The binder covered a largely helical surface of its target, the RNA polymerase subunit sigma-70 from Clostridium. One part offered leucines and a methionine between a lysine and a glutamate. The other presented a hydrophobic patch bordered by charged side chains, leading into a loop with a phenylalanine and another glutamate.

Target sequence: MCAKTELLNYKNYLTEKKILLMELEYYKNDIDSIGTVNYSERVQTSGISDKTANNMFIKDKKLLEIERKINLIDFKINKIKTMLEVLSEDERTVINLLYFSESQLSTTSACMKVGMSRATFYRVKGKALKKLDRFLN

Starting antibody Fv: VH: EVQLVESGGGLVQPDGSLRLSCAVSGYTYIRVYPYNWIRQAPGKGLEWVASVQISGSTYYNPSVKGRITISRDDSKNTFYLQMNSLRAEDTAVYYCARLNGDFPSSYFDVWGQGTLVTVSS VL: DIQLTQSPSSLSASVGDRVTITCRASQSILNGYADELNWYQQKPGKAPKLLIYAAIMLRSGVPSRFSGSGSGTDFTLTISSLQPEDFATYYCQQSYSTPYTFGQGTKVEIK

A model of the two together, with the target as the first chain:
């Protein structure tokens, strides 16, 4: 995986984490708060199917899986953050504008914002990506 | 679209108490963002008051610590500022604001309209 | 605690002028990969509005005449061609550590 690909995926990682946090809270509140509603109509039989115990078991598996996914996403996010710490001031500026702006900037617009020639901009970008690639092997 | 609406401001006597509310609406889940209170005394600048983080941890400006408590109720999509032992210097417009902590940095991206708290004898 | 000092406290300028506001932090607010310095515009009776985040990043929907620069402790907000709607008070603000702090504000008046 190259640095450019990880940087392009970063916004998707942030969005995925938000969705997972919403799912975590949904399952935590739904099962804890209203789980008995789902179980009362089916609690009439023997120990073959204990809906209450089964619902708690399913809840625990879903919560653990969501938490595992959140931990994996956090690892990816923190890896990118840590890698970016090796960049120089000019390299940080270029990478932040290209990959972390709310809307994509054209190279011309980005060059004007930082006061760089196009040649300098591409050289700084290339240096930055090369530095970051060393940490993705 | 996310909107924040403050309420609960008004006139209160010194040493009194007041609870401010911030109702959050739109397509956001309140627990995926930190929320904050920021105040502005008449003719003065902005002062951060308190924060509730995603984890539920709370942080306070030293100037108000011990008198002010921030809390949230996820079931109502609302967070609160409980203010006790109010003083004249607490007179201000109180804003609630969402902190967007998405990379690369953190900033207050959504603000309410503010609610005025006046502390006078 | 991190103090932010803005300069100037107020200024008067004409429509079309280039306006520069500085903000100095009492310590570096670089979080390793971005500066935690934001710029807000506030008009009388209104809530602040975010213009610039991470020192250099223009908020979506904010006119391109606004730009930010600087790193570490010294930051600048620039309005390349002042418009009548830019009459406001401008604040820098740091999110590096609690307590979060604001600069004292810079009032921009149109001549």
């Amino acid at each position: 995986m190259c640095a450019k690909t990880e940087l392009l995926n970063y916004k998707n990682y942030l969005t995925e984490k938000k969705i997972l946090l919403m799912e975590l809270e949904y399952y935590k509140n739904d099962i804890d708060s209203i789980g008995t509603v789902n179980y009362s109509e089916r609690v009439q039989t023997s120990g073959i199917s204990d809906k209450t115990a089964n619902n708690m078991f399913i809840k625990d598996k879903k919560l653990l899986e969501i938490e595992r996914k959140i931990n994996l996403i956090d690892f990816k996010i923190n890896k990118i953050k840590t890698m970016l710490e090796v960049l120089s001031e000019d390299e940080r500026t270029v990478i932040n504008l290209l990959y972390f702006s709310e809307s994509q900037l054209s190279t011309t617009s980005a060059c004007m914002k930082v006061g760089m020639s196009r040649a300098t901009f591409y050289r700084v970008k290339g240096k930055a990506l090369k530095k970051l690639d060393r940490f993705l092997n | 679209e996310v909107q924040l609406v403050e309420s609960g401001g008004g006139l209160v006597q010194p040493d009194g108490s007041l609870r401010l509310s911030c109702a959050v609406s739109g397509y956001t889940y309140i627990r995926v963002y930190p929320y904050n209170w920021i105040r502005q005394a008449p003719g003065k600048g902005l002062e951060w008051v308190a924060s509730v983080q995603i984890s539920g941890s709370t942080y306070y400006n030293p100037s108000v610590k011990g008198r002010i408590t921030i809390s949230r109720d996820d079931s109502k999509n609302t967070f609160y500022l409980q203010m006790n032992s109010l003083r004249a210097e607490d007179t201000a417009v109180y804003y609630c604001a969402r902190l967007n902590g998405d990379f690369p940095s953190s900033y207050f991206d959504v603000w309410g309209q503010g609610t005025l708290v006046t502390v006078s004898s | 605690d991190i103090q932010l000092t803005q300069s100037p406290s107020s200024l008067s300028a004409s429509v079309g002028d280039r306006v520069t506001i500085t903000c100095r932090a009492s310590q570096s607010i670089l979080n390793g990969y971005a500066d935690e310095l934001n710029w807000y515009q506030q008009k009388p009776g209104k809530a602040p509005k975010l213009l610039i985040y991470a020192a250099i990043m223009l908020r979506s929907g904010v006119p391109s005449r606004f730009s930010g620069s600087g790193s570490g402790t010294d930051f600048t907000l620039t309005i390349s061609s002042l418009q009548p709607e830019d009459f406001a008070t401008y604040y820098c603000q740091q999110s590096y550590s609690t307590p979060y702090t604001f600069g004292q504000g810079t009032k921009v008046e149109i001549k």

Numbering runs sequentially along each chain, and binder residues are marked VH or VL, while unmarked residues belong to the target. All structures and binding outcomes were computed, not measured.

Trial 1, with the starting design as the reference, changed VH phenylalanine 103 to isoleucine, VL leucine 30 to aspartate and VL tyrosine 53 to lysine. VH Phe103, in the third hypervariable loop (CDR3), had sat among Tyr10, Lys81, Leu84 and Phe100. VL Leu30 in CDR1 had touched Arg92, and VL Tyr53 in the framework had touched Glu102. The variant's predicted affinity decreased sharply. No reliable binding pose emerged, though replacing two packing side chains with charges may have been costly.

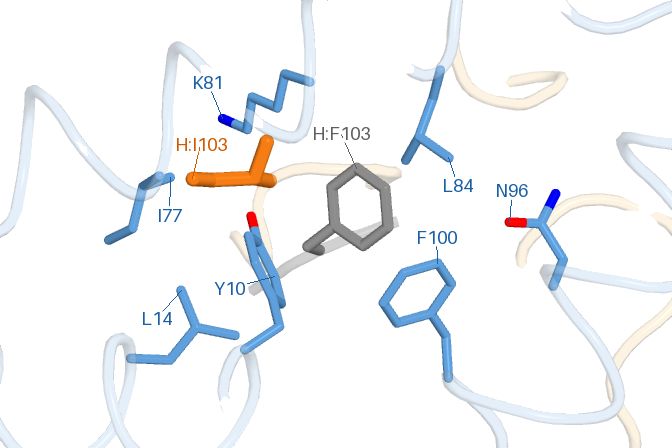
VH phenylalanine 103 (gray) to isoleucine (orange) is overlaid on the reference pose, with target residues including Tyr10, Leu84 and Phe100 in blue. Throughout, dashed lines are the polar contacts of just the one model drawn; the text follows the consensus of the predictions, so the two can differ.

Trial 2 changed VH aspartate 102 to glutamate, VL leucine 30 to proline and VL tyrosine 53 to glutamate. VH Asp102 in CDR3 had touched Leu14 and formed a salt bridge with Lys18, while the VL residues had met Arg92 and Glu102. The variant was expected to bind far less tightly than the reference. It could not be placed with confidence, but repulsion between VL Glu53 and Glu102 was one plausible cause.

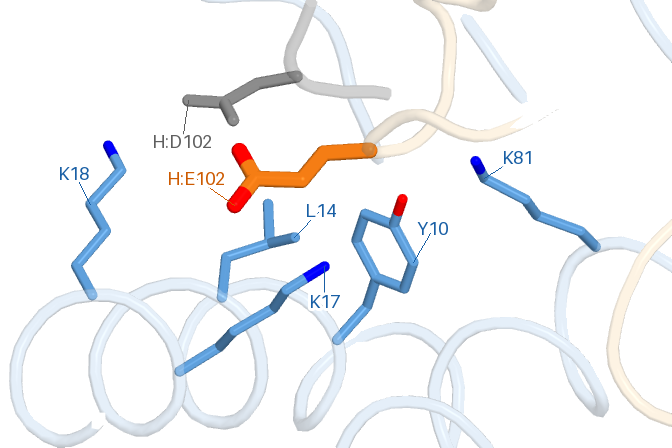
VH aspartate 102 to glutamate is shown with Leu14, Lys18 and Lys81.

Trial 3 changed tyrosine 29 to tryptophan, valine 32 to isoleucine and tyrosine 33 to glycine, all in VH CDR1. The old residues had rested against Met22, Leu21 and Lys18 respectively, the last also through a hydrogen bond. In predicted binding, the advantage went to the reference by a wide margin. The new contacts were uncertain, although glycine could not have replaced the tyrosine's ring or hydroxyl.

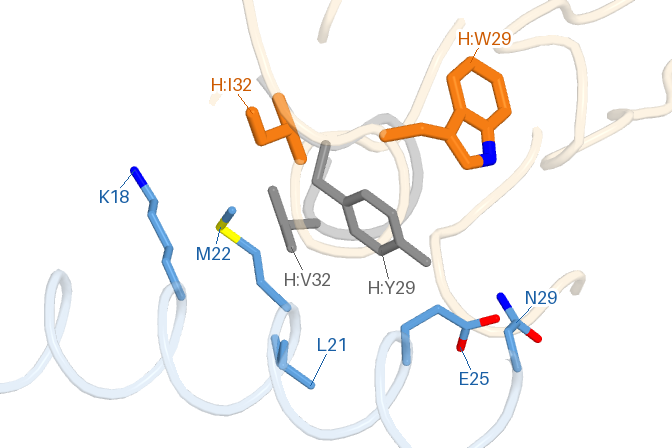
VH tyrosine 29 to tryptophan and VH valine 32 to isoleucine are overlaid on the reference pose near Leu21, Met22 and Glu25.

Trial 4 changed tyrosine 29 to arginine, phenylalanine 103 to proline and proline 104 to isoleucine, all in VH. The first had touched Met22, the second the patch around Leu84, and the third Phe100. Computed affinity fell steeply, and no dependable pose was found. Shifting the proline may have reshaped CDR3 while removing a large hydrophobic contact.

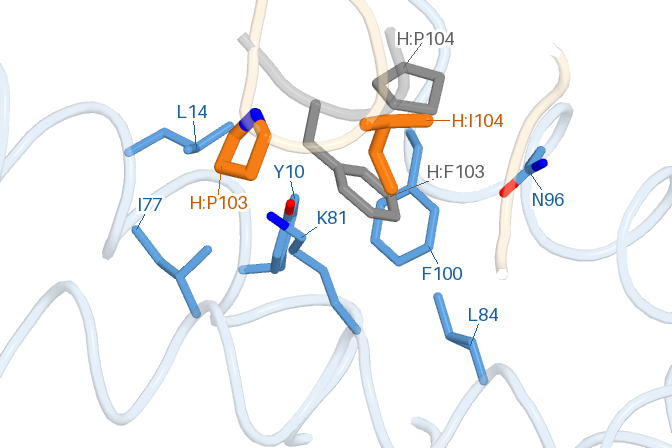
VH phenylalanine 103 to proline and VH proline 104 to isoleucine appear with Tyr10, Leu84 and Phe100.

Trial 5 changed VH arginine 31 to methionine, VH phenylalanine 103 to isoleucine and VL methionine 57 to leucine. VH Arg31 in CDR1 had formed a salt bridge with Glu25, and VH Phe103 had occupied the Leu84 patch. VL Met57 in CDR2 had touched Asn96, Leu97, Phe100 and Ser101. The variant was predicted to bind more tightly than the reference and took its place, carrying all three substitutions forward.

VH Met31 lay against Glu25, and VL Leu57 kept Leu97 and Ser101. VH Ile103 retained the old contacts, reached Ile80 and made a backbone hydrogen bond to Tyr10. Elsewhere, VH Asp102 switched its salt bridge from Lys18 to Lys81, VH Ile54 met Leu21, and VL Tyr53 hydrogen-bonded to the Phe100 backbone, while VL Ile56 lost Leu97. A better overall fit seemed likely, though no single substitution could be credited. Isoleucine at VH 103 was evidently tolerable here, which cast suspicion on the VL changes in trial 1.

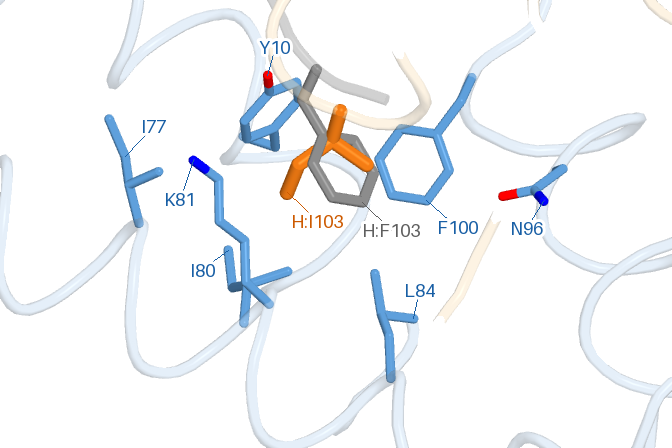
VH phenylalanine 103 to isoleucine is shown among Tyr10, Ile80, Lys81, Leu84 and Phe100.

Trial 6 changed methionine 31 to arginine, valine 32 to tryptophan and proline 104 to valine, all in VH. The methionine had touched Glu25, the valine Lys18 and Leu21, and the proline Phe100. The computed comparison strongly favored the reference, and the variant's pose was unresolved. Since the starting design had accommodated that arginine, crowding by tryptophan or loss of proline's rigidity seemed likelier causes.

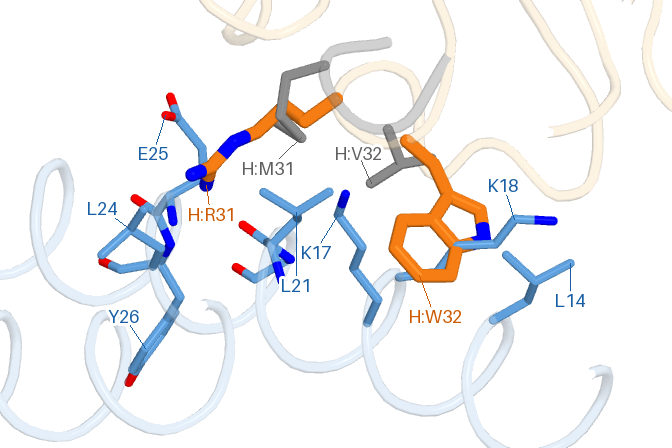
VH valine 32 to tryptophan and VH methionine 31 to arginine are overlaid on the reference pose beside Lys18, Leu21 and Glu25.

Trial 7 changed glycine 101 to valine and phenylalanine 108 to leucine in VH CDR3, where neither had steadily touched the target. Predicted affinity was roughly maintained, and the reference stayed. VH Val101 grazed Leu14, while VH Leu108 made no steady contact. VH Asp102 returned from Lys81 to Lys18, Tyr10 traded its contacts with VH Ile103 for packing against VH Pro104, and VH Tyr29 reached Glu25. The gains and losses apparently balanced.

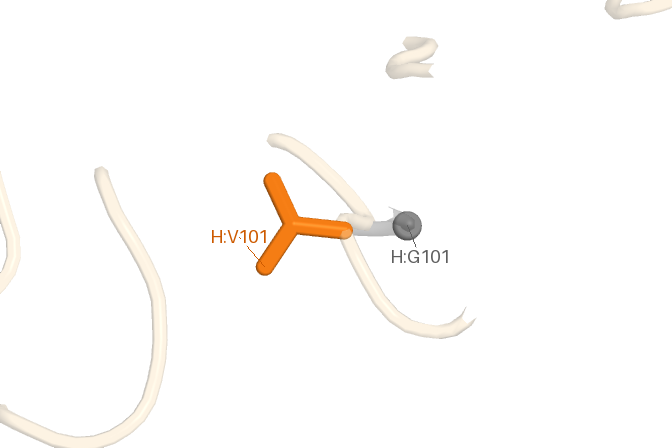
VH glycine 101 to valine is shown with no target residue close enough to draw.

Trial 8 changed VH serine 55 to glutamine in CDR2 and VL threonine 98 to leucine in CDR3, two positions without steady target contacts. The variant was expected to bind about as well as the reference and was not kept. Neither new side chain engaged the target, which probably explained the tie.

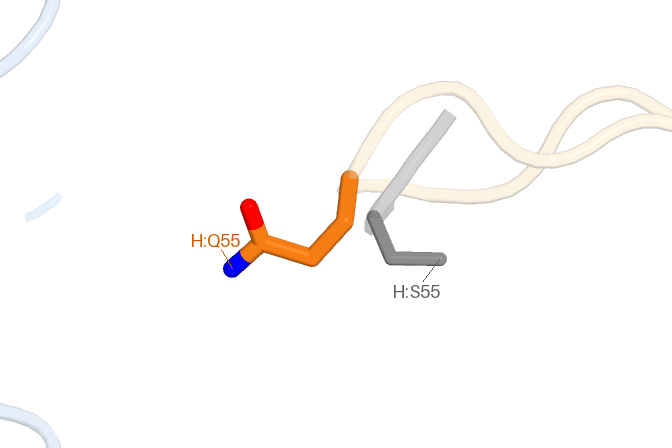
VH serine 55 to glutamine appears with no target residue in drawing range.

Trial 9 changed VH phenylalanine 108 to leucine, VL serine 95 to glycine and VL threonine 98 to leucine. None of these CDR3 residues had consistently met the target. Predicted binding was essentially a tie, leaving the reference in place. The replacements also stayed off the target, and an added contact between VH Tyr29 and Glu25 seemed to matter little.

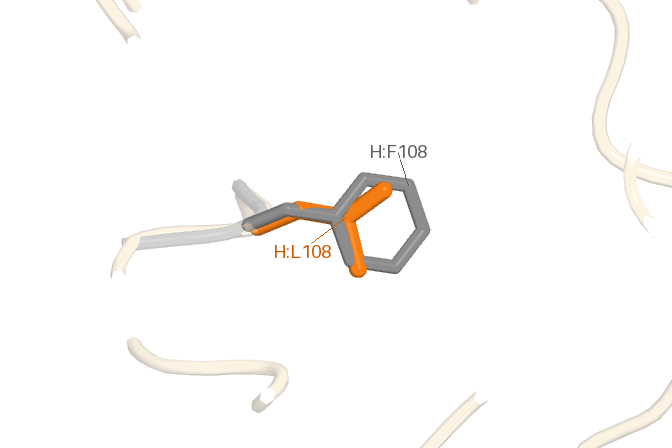
VH phenylalanine 108 to leucine is shown without any nearby target residue.

Trial 10 changed VH tyrosine 33 to proline, VH aspartate 102 to tryptophan and VL tyrosine 53 to isoleucine. VH Tyr33 had hydrogen-bonded to Lys18, VH Asp102 had paired with Lys81, and VL Tyr53 had hydrogen-bonded to the backbone of Phe100 and Glu102. Modelled affinity decreased greatly, with no trustworthy pose. A likely reason was that none of the new side chains could reproduce those polar interactions.

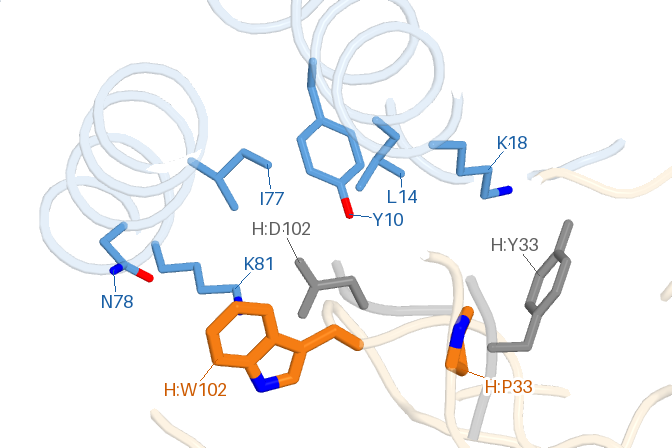
VH aspartate 102 to tryptophan and VH tyrosine 33 to proline are overlaid on the reference pose near Leu14, Lys18 and Lys81.

Trial 11 changed VH tyrosine 35 to tryptophan in CDR1 and VH serine 55 to glutamine. Neither old residue had held a steady target contact. The variant was predicted to bind more tightly and became the reference, with both substitutions retained. The new residues made no steady contact either, so the contacts did not explain the gain. The tie in trial 8 hinted that tryptophan mattered more, but it was never tested alone.

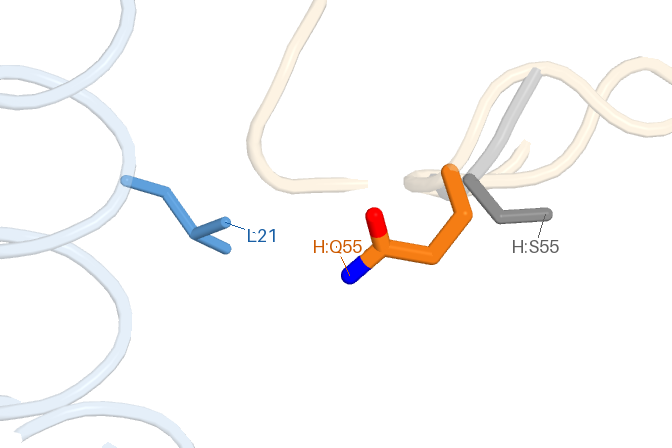
VH serine 55 to glutamine is shown with Leu21.

Trial 12 changed VH tyrosine 33 to arginine and VL glycine 32 to alanine. The tyrosine had packed and hydrogen-bonded with Lys18, while the CDR1 glycine had only brushed Leu84 and Glu85. The reference held a large advantage in predicted binding. The variant had no convincing pose, but arginine may have repelled Lys18, and alanine may have strained or crowded its loop.

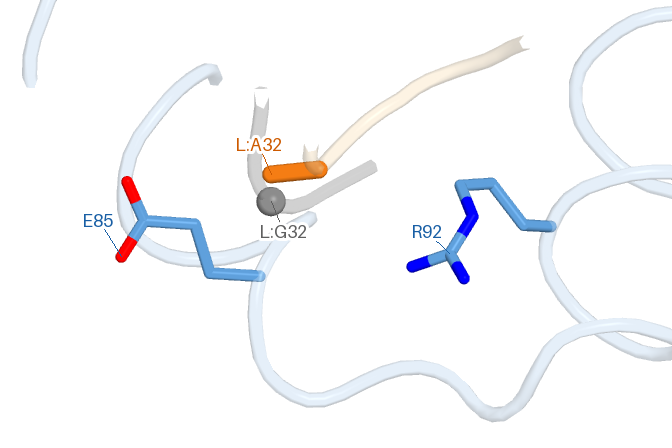
VL glycine 32 to alanine appears with Glu85 and Arg92.

Trial 13 changed VH glycine 101 to valine, VH phenylalanine 108 to leucine and VL tyrosine 33 to phenylalanine. Only VL Tyr33, in CDR1, had steadily engaged the target, touching Lys81 and Leu84 and making a backbone hydrogen bond to Asn96. Predicted affinity increased, and all three substitutions passed into the new reference.

VL Phe33 nestled among Leu84, Leu87, Arg92, Ile95, Asn96 and Phe100, with a backbone hydrogen bond to Arg92. As in trial 7, VH Val101 grazed Leu14, VH Asp102 moved to Lys18, and Tyr10 shifted from VH Ile103 to VH Pro104. Because the VH pair had only tied there, albeit on an earlier reference, the VL substitution was the likeliest source of the gain. Losing the hydroxyl probably let the ring settle into a more hydrophobic site.

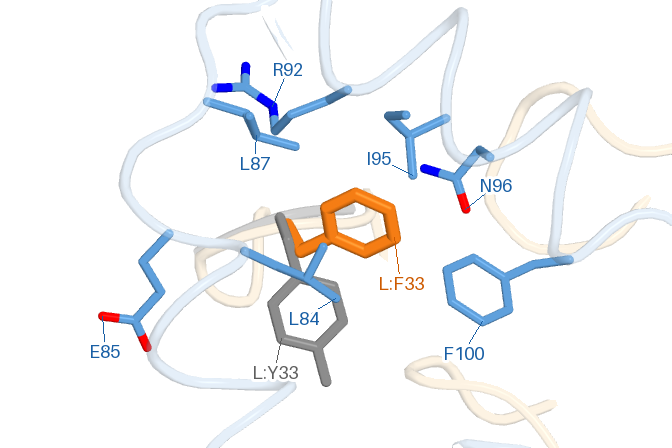
VL tyrosine 33 to phenylalanine is shown among Leu84, Leu87, Arg92, Ile95, Asn96 and Phe100.

Trial 14 changed valine 32 to leucine, aspartate 102 to asparagine and isoleucine 103 to asparagine, all in VH. The valine had touched Lys18 and Leu21, the aspartate had paired with Lys18, and the isoleucine had lain against Phe100. The variant was expected to bind much less tightly than the reference.

VH Leu32 added Met22, but VH Asn102 offered Lys18 only a hydrogen bond, and VH Asn103 merely skimmed Tyr10, Leu14 and Phe100. VH Tyr107 gained a hydrogen bond to Glu102, while VH Met31 lost Leu21 and VL Ser71 lost its hydrogen bond to Glu89. Removing both charge and hydrophobic packing from VH CDR3 probably outweighed the additions.

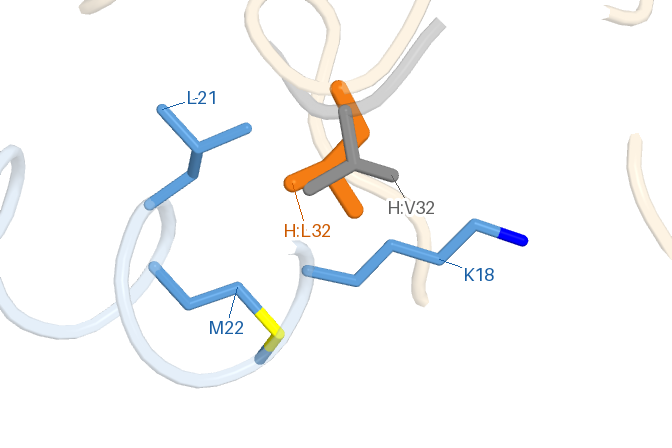
VH valine 32 to leucine appears with Lys18, Leu21 and Met22.

The best design overall came from trial 13 and was predicted to bind far better than the start, with a confidently modelled interface. It carried Met31, Trp35, Gln55, Val101, Ile103 and Leu108 in VH, and Phe33 and Leu57 in VL.

Final sequence: VH: EVQLVESGGGLVQPDGSLRLSCAVSGYTYIMVYPWNWIRQAPGKGLEWVASVQIQGSTYYNPSVKGRITISRDDSKNTFYLQMNSLRAEDTAVYYCARLNVDIPSSYLDVWGQGTLVTVSS VL: DIQLTQSPSSLSASVGDRVTITCRASQSILNGFADELNWYQQKPGKAPKLLIYAAILLRSGVPSRFSGSGSGTDFTLTISSLQPEDFATYYCQQSYSTPYTFGQGTKVEIK

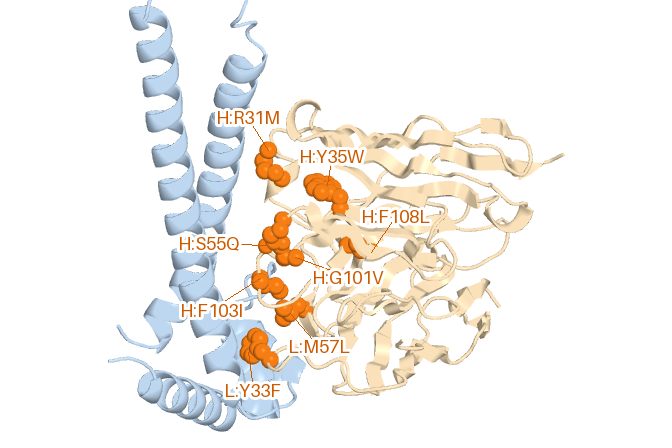
The final complex is shown with the target pale blue, the binder pale orange and the side chains that differ from the start as orange spheres.

The predictions favored hydrophobic side chains around Leu84 and Phe100: phenylalanine at VL 33, leucine at VL 57, and isoleucine followed by proline at VH 103 and 104. Along the helix bearing Leu21, they favored methionine at VH 31 and a compact valine at VH 32, with Lys18 held by VH Tyr33 and the negative charge of VH Asp102. Glu102 was served by hydrogen bonds from VL Tyr53 and VL Ser60 and a salt bridge from VL Arg59. VH Trp35 and VH Gln55 helped as a pair without steady contact.

The predictions disfavored designs that put charges at VL 30 and 53, replaced VH Tyr33, VH Asp102 or VH Pro104, enlarged VH 32, or made VH 103 polar. Each of these changes came with others, so the warnings applied most firmly to the combinations tried.